Substitutions in a minibinder against a Planctomycetia plasmid stabilization system protein

The target was a plasmid stabilization system protein from Planctomycetia: MNVVRLLARARWDLVEAVAYLAERSEKAARRFRVEADETFQRLAAMPGMGARFKAEDPALAGLRYAPISARYRKYVAFYRPIPDGIEVIRVLHGARDIRTALAEEFDAGEEGGDELAP

The starting binder had 65 residues: MSEEEKKRRKLNRRLIRFIERMMKENKDPEFRRKAEEFIEILKGNRPYSVEEAFNYTDFFLSYPQ

A model of the two together, with the target as the first chain:
């Protein structure tokens, strides 16, 4: 069995994506969540499958990405391979803000534990 | 108001709207009890963990219609 480790920020990203989609269609939100899980499992089985994310920042070394699915390709999972699967860092919508969002993740604070809602 | 507080309030409002819409279509008492439970947390603005939010939303999305 392959490990899918969703970091706190990725879990928040998924909650936010679901909330946004559900405002328009509960069925879309349900489908998104199922397809996200399916993609995470595929990536965990073959971590090299996603594209490499090119970055000068050493904190982003080894980062890879893949769309959630063909249907939800505007949502992109950012992840790293780990020995028995993957670690999902973020799930972001829209390409224009990706470098900023990733920079904020690593500049704003250290990963350390569960984050309470604001 | 801080940027984190703004993000929380925005997310809370979206979650409330999402849950209320689902409650309108699902009248099962168990579903409604869980929905009211999370809405109370969201409206009360008490801190909640990502695990709580994640588990509640998964429950609602996986519940039979």
């Amino acid at each position: 069995m392959n490990v899918v480790r969703l970091l706190a920020r990725a879990r928040w990203d998924l909650v936010e994506a679901v909330a946004y989609l559900a405002e328009r269609s509960e069925k879309a939100a349900r489908r998104f969540r199922v397809e996200a899980d399916e993609t995470f499992q595929r990536l965990a089985a073959m971590p090299g499958m996603g594209a490499r994310f090119k970055a000068e920042d050493p904190a982003l070394a080894g980062l890879r990405y893949a769309p959630i699915s063909a249907r939800y390709r505007k949502y992109v999972a950012f992840y790293r391979p780990i020995p028995d699967g993957i670690e999902v860092i973020r799930v972001l919508h829209g390409a224009r803000d990706i470098r900023t969002a990733l920079a904020e993740e690593f500049d704003a604070g250290e990963e350390g534990g569960d984050e309470l809602a604001p | 108001m801080s940027e984190e507080e703004k993000k929380r309030r925005k997310l809370n409002r979206r979650l409330i709207r999402f849950i209320e819409r689902m409650m309108k279509e699902n009248k099962d008492p168990e579903f409604r009890r869980k929905a009211e439970e999370f809405i109370e947390i969201l409206k009360g603005n008490r801190p909640y963990s990502v695990e709580e939010a994640f588990n509640y939303t998964d429950f609602f999305l996986s519940y039979p219609q």

The site was mostly helical, with a nonpolar stretch (target A8, W12, V15, V18, A19 and A22) bordered by charges (target R11, E23, E26, R30 and R33). The binder met it with helices 1 and 3 and nearby loops. All structures and effects on binding were computed, not measured. Below, target residues are labelled as such, and all others are the binder's.

1. M22->L + Y48->R + V50->A reduced predicted binding. Y48 had rested against target W12, whereas arginine found no lasting partner, although P47 now reached that ring. L22 and A50 kept their predecessors' contacts, so losing the nonpolar contact at position 48 was a plausible cause.

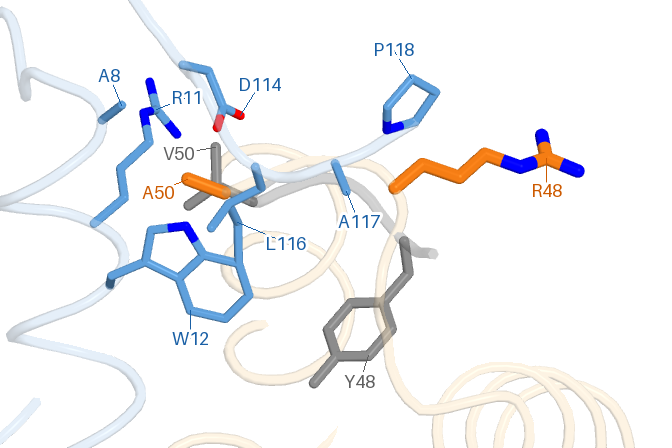
V50->A and Y48->R near target A8, R11 and W12, with old side chains gray, new ones orange and target residues blue. These views use one predicted model apiece and draw its polar contacts as dashes; the description keeps to bonds found in a majority of the models.

2. E4->L + M22->L left predicted binding about the same, and the starting design remained the parent. L4 removed a negative charge near target E115, while L22 lay against target E26 as methionine had. Relieving that possible repulsion brought no evident benefit in this pair.

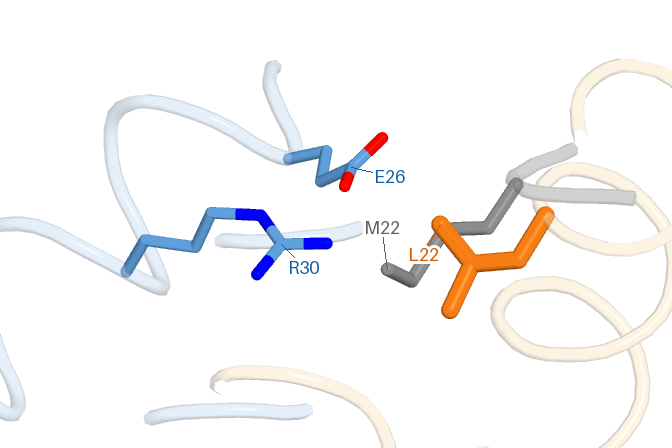
M22->L beside target E26 and R30.

3. With R8->K + R21->A + V50->I, the modelled interaction got weaker. K8 only grazed target W12, and A21 gave up arginine's packing on target E23 and hydrogen bond to its backbone. I50 lost target A8, and A53 lost target V15, suggesting that extra bulk at position 50 may have shifted helix 3.

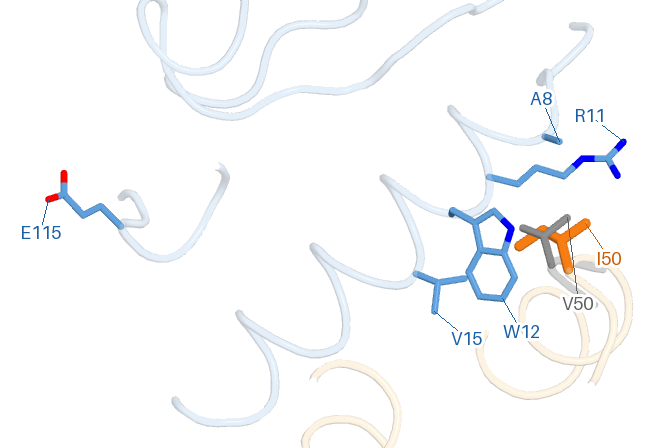
V50->I with target A8, R11, W12 and V15.

4. The mutant L15->I + F60->S came out far behind in the prediction. L15 had sat against target V15 and A19, while F60 only brushed target R30. The mutant could not be placed reliably, so its contacts were unknown. Isoleucine branches nearer the backbone and may have fitted poorly, but losing phenylalanine could also have mattered.

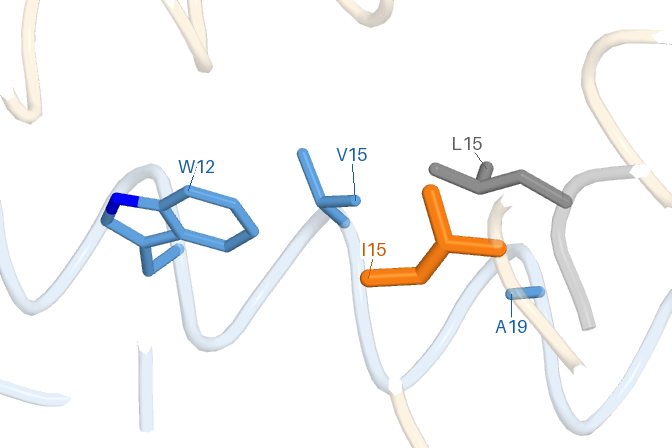
L15->I with target W12, V15 and A19.

5. A53->I + Q65->D finished roughly level in the prediction and was not kept. I53 covered target W12 and V15 as alanine had, and elsewhere F18 gained target E26 and T57 gained target V18. D65 replaced packing on target R30 with a salt bridge but also approached target E26, so attraction and repulsion may have cancelled.

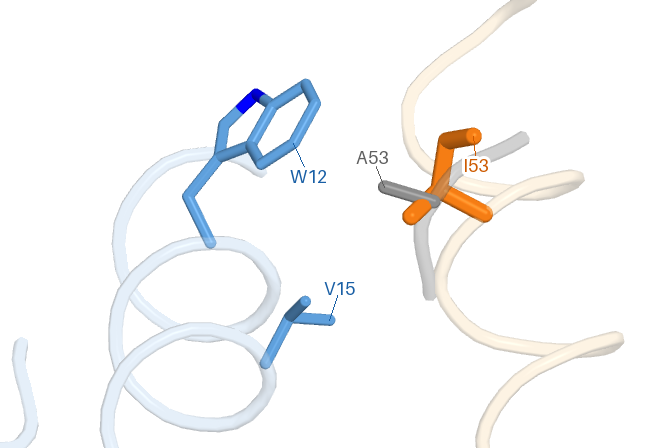
A53->I beside target W12 and V15.

6. E20->K + Y48->E + F60->L sharply reduced predicted binding. Position 20 stayed off the target, position 60 still only skimmed target R30, and T57 gained target V18. The visible loss was tyrosine's contact with target W12, whose broad aromatic face was probably a poor partner for glutamate.

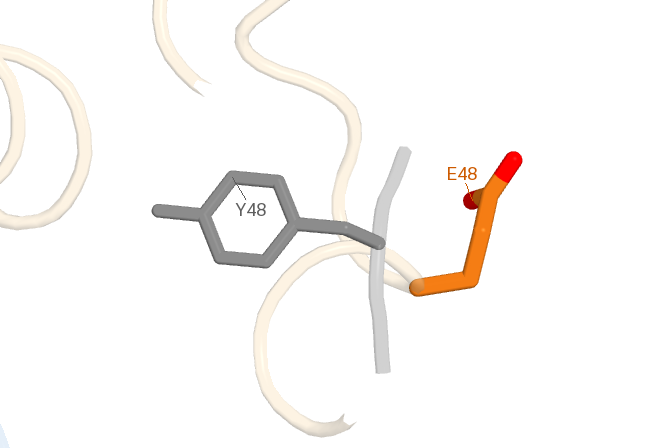
Y48->E, with the parent laid onto the mutant's pose and no target residue near enough to draw.

7. For Y48->W + Y63->F, the modelled interaction became much weaker. Tryptophan still lay against target W12, and F63 kept the hydrogen bond from its backbone to target R30. The contacts did not explain the drop.

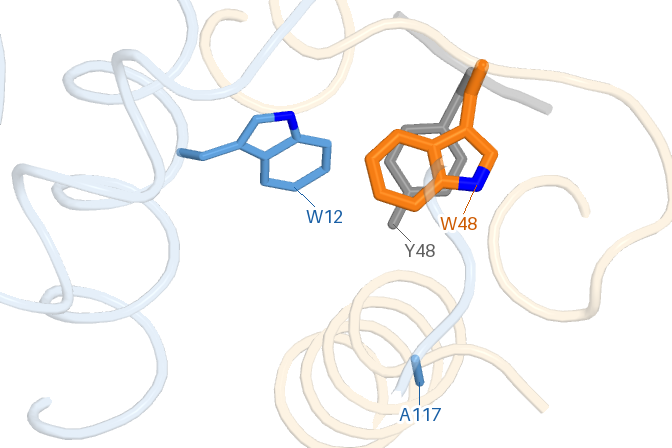
Y48->W with target W12 and A117.

8. E4->L + E51->D + L61->Q fell behind the parent in the prediction. This was despite a salt bridge from D51 to target R11 and new contacts with the target's tail at D114 and L116. L61 had nestled among target V18, A29, R30 and R33. Glutamine stayed there and hydrogen-bonded to the backbone of target A29, but its polar amide may have been costly to bury.

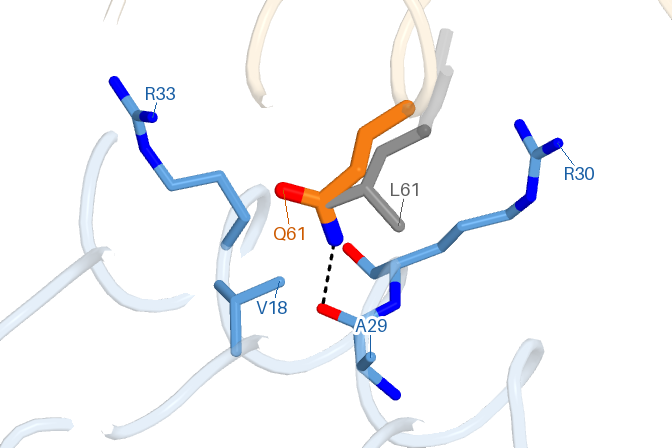
L61->Q among target V18, A29, R30 and R33.

9. V50->A + F54->L + S62->N improved predicted binding, and this mutant became the parent. A50 still met target A8, R11 and W12. L54 kept target R11, L14 and V15 but let go of target L6 and R33. Positions 62 and 65 came away from target R30, while R14 gained target A19. Smaller side chains may have seated helix 3 more comfortably, though no substitution was tested alone.

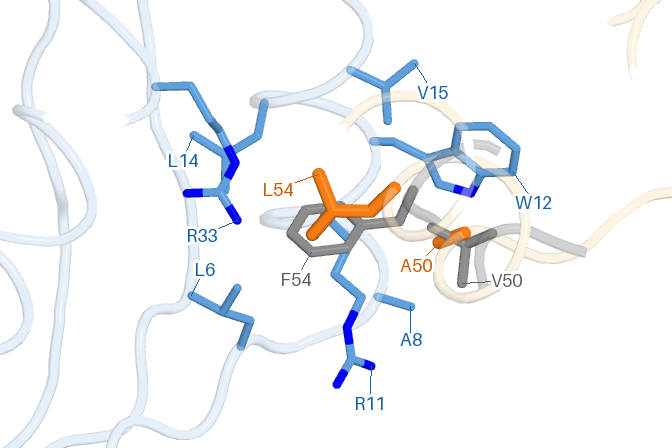
F54->L and V50->A with target L6, A8, R11, W12, L14, V15 and R33.

10. A50->Q + L61->F made the modelled interaction far weaker. No dependable placement emerged for the mutant. In the parent, A50 faced target A8, R11 and W12, and L61 lay among target V18, A29, R30 and R33. Both replacements were larger, so crowding at either spot was possible.

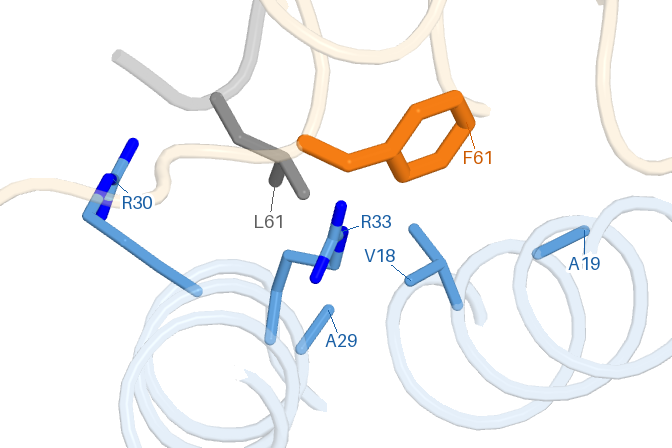
L61->F, with the mutant laid onto the parent's pose, near target V18, A29, R30 and R33.

11. After E25->S + A50->K, predicted binding was greatly reduced. Serine removed a like charge near target E26. K50 lost target R11 and, with Y48 and S49, engaged the target's tail at D114 and L116, while L11 lost target V15. The tail contacts apparently could not make up for disturbed packing at the main site.

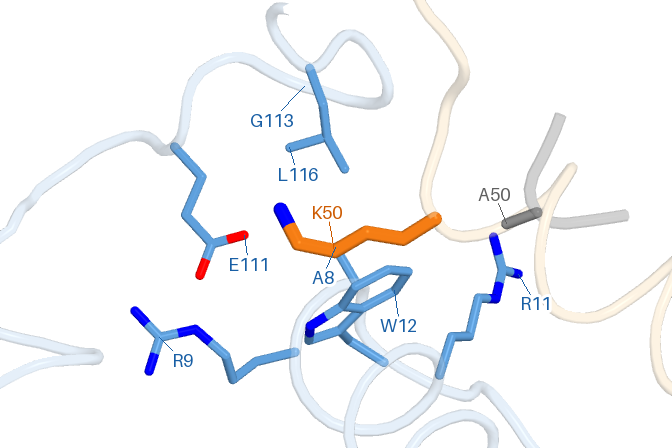
A50->K with target A8, R11, W12 and L116.

12. M22->L + Y48->L came out ahead in the prediction, and both substitutions were carried forward. The partners stayed the same: target E26 for position 22 and target W12 for position 48. Because M22->L had appeared in the neutral mutant 2, a better fit of L48 against the tryptophan was the likelier, though unproven, explanation.

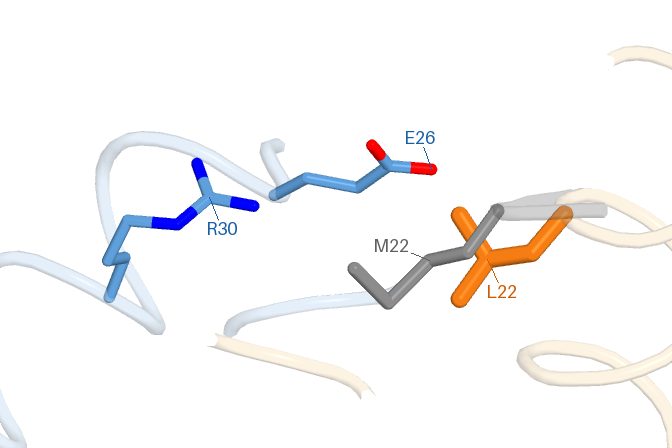
M22->L with target E26 and R30.

13. L15->W + R21->H weakened the modelled interaction. Tryptophan still contacted target V15 and A19, but histidine lost the hydrogen bond that R21 made in this parent to the backbone of target A22. Either that loss or the added bulk at position 15 could have been responsible.

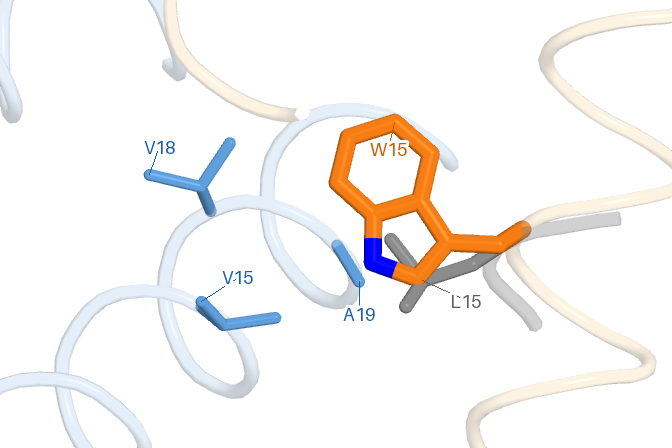
L15->W near target V15, V18 and A19.

14. The mutant E4->K + L48->E + L54->F trailed the parent in the prediction. K4 scarcely reached target E110, and E48 kept only a glancing contact with target W12. F54 regained target L6 and R33 without rescuing the mutant. As in mutants 1 and 6, a charge at position 48 seemed to cost useful packing.

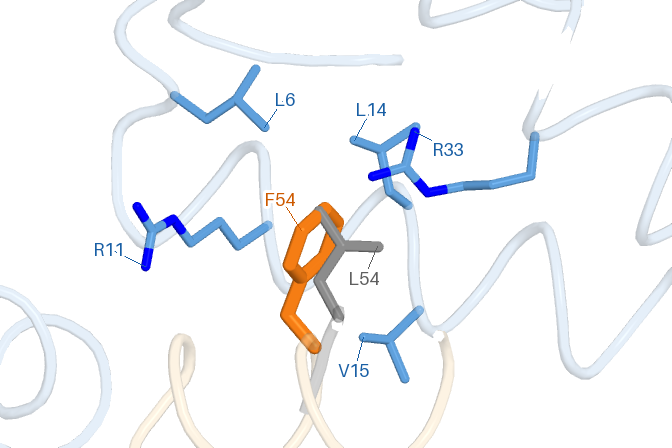
L54->F with target L6, R11, L14, V15 and R33.

15. With L15->V + L48->A, predicted binding fell steeply. Valine hardly reached target V15 and A19, and alanine hardly reached target W12, where both leucines had packed. Being nonpolar was apparently not enough without the length to span the gap.

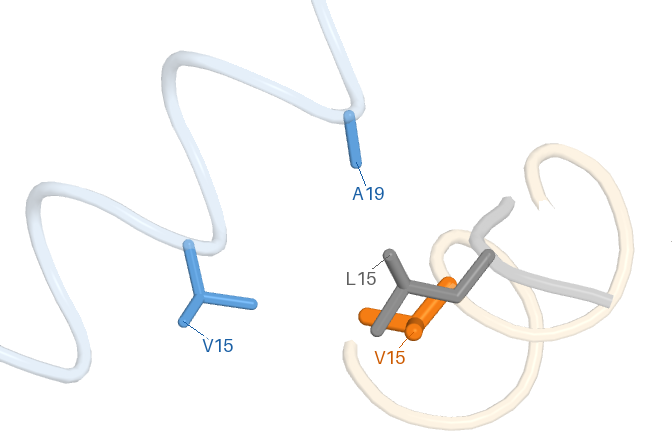
L15->V beside target V15 and A19.

16. N45->E + T57->V strengthened the modelled interaction, making this mutant the parent. Position 45 had no lasting target contact before or after. V57 kept threonine's contact with target V18 and added target V15. Exchanging a hydroxyl for a methyl group plausibly suited this nonpolar patch, although an indirect effect of E45 could not be excluded.

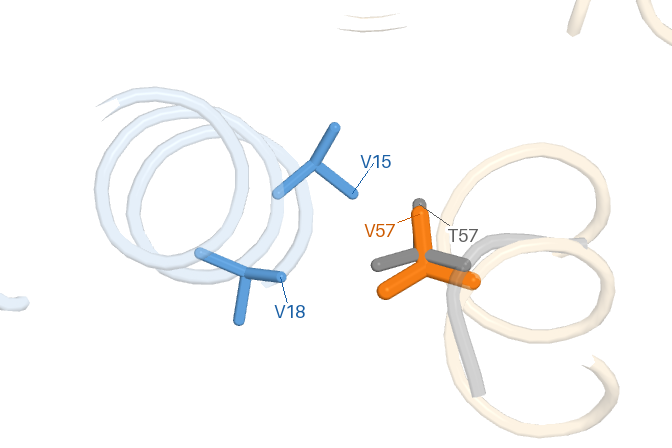
T57->V beside target V15 and V18.

17. R14->L + L48->I left predicted binding essentially unchanged, so the parent stayed. The binder's L14 still leaned on target E23 without the salt bridge, and R21 formed one instead, perhaps compensating. I48 preserved the contact with target W12, and E51 gained one with target R11.

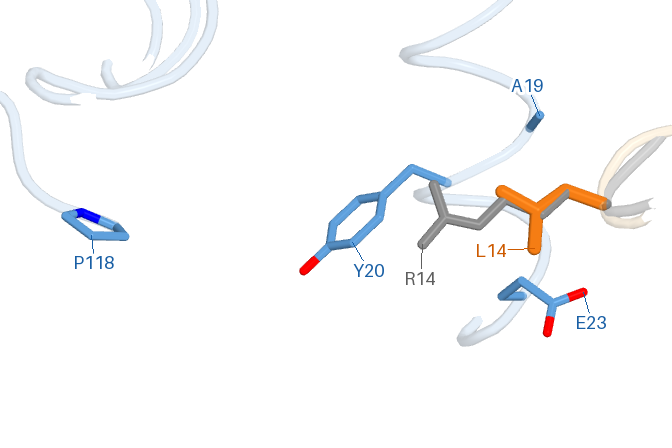
R14->L near target A19, Y20 and E23.

The best design was mutant 16, far ahead of the start in the prediction. It carried M22->L + N45->E + Y48->L + V50->A + F54->L + T57->V + S62->N.

Its sequence was: MSEEEKKRRKLNRRLIRFIERLMKENKDPEFRRKAEEFIEILKGERPLSAEEALNYVDFFLNYPQ

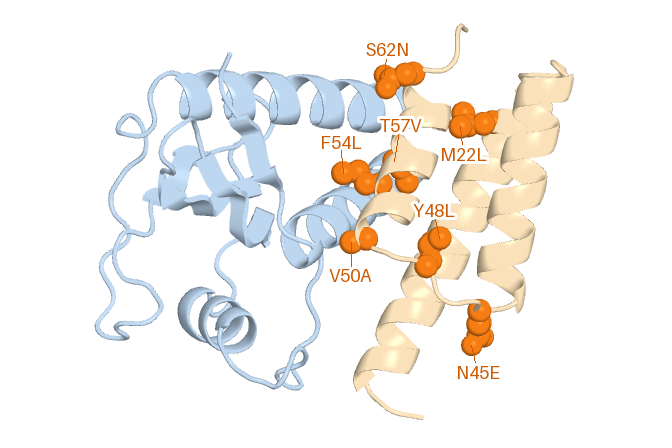
The whole final complex, with the target pale blue, the binder pale orange and side chains that differ from the start as orange spheres.

Overall, the predictions favored closely fitted aliphatic side chains over target W12, V15, V18 and A19. On helix 1, L11 and L15 carried this contact, with F18 beside them on target A22. The loop did best with a medium-sized nonpolar residue, leucine or apparently isoleucine, at position 48. On helix 3, the favored set was a small alanine at 50, leucine at 54, valine at 57 and leucine at 61, while position 53 tolerated alanine or isoleucine. At the edges, the best design paired R14 and R17 with target E23 and D58 with target R33, and kept R21 hydrogen-bonded to the target's backbone, although R14 appeared replaceable.

The predictions disfavored mutants with a charge, alanine or tryptophan at 48, a side chain larger than valine at 50, or any tested replacement of L15, R21 or L61. Extra contacts with the target's tail did not rescue a mutant. Because substitutions always came in groups, these preferences for individual positions remained inferences.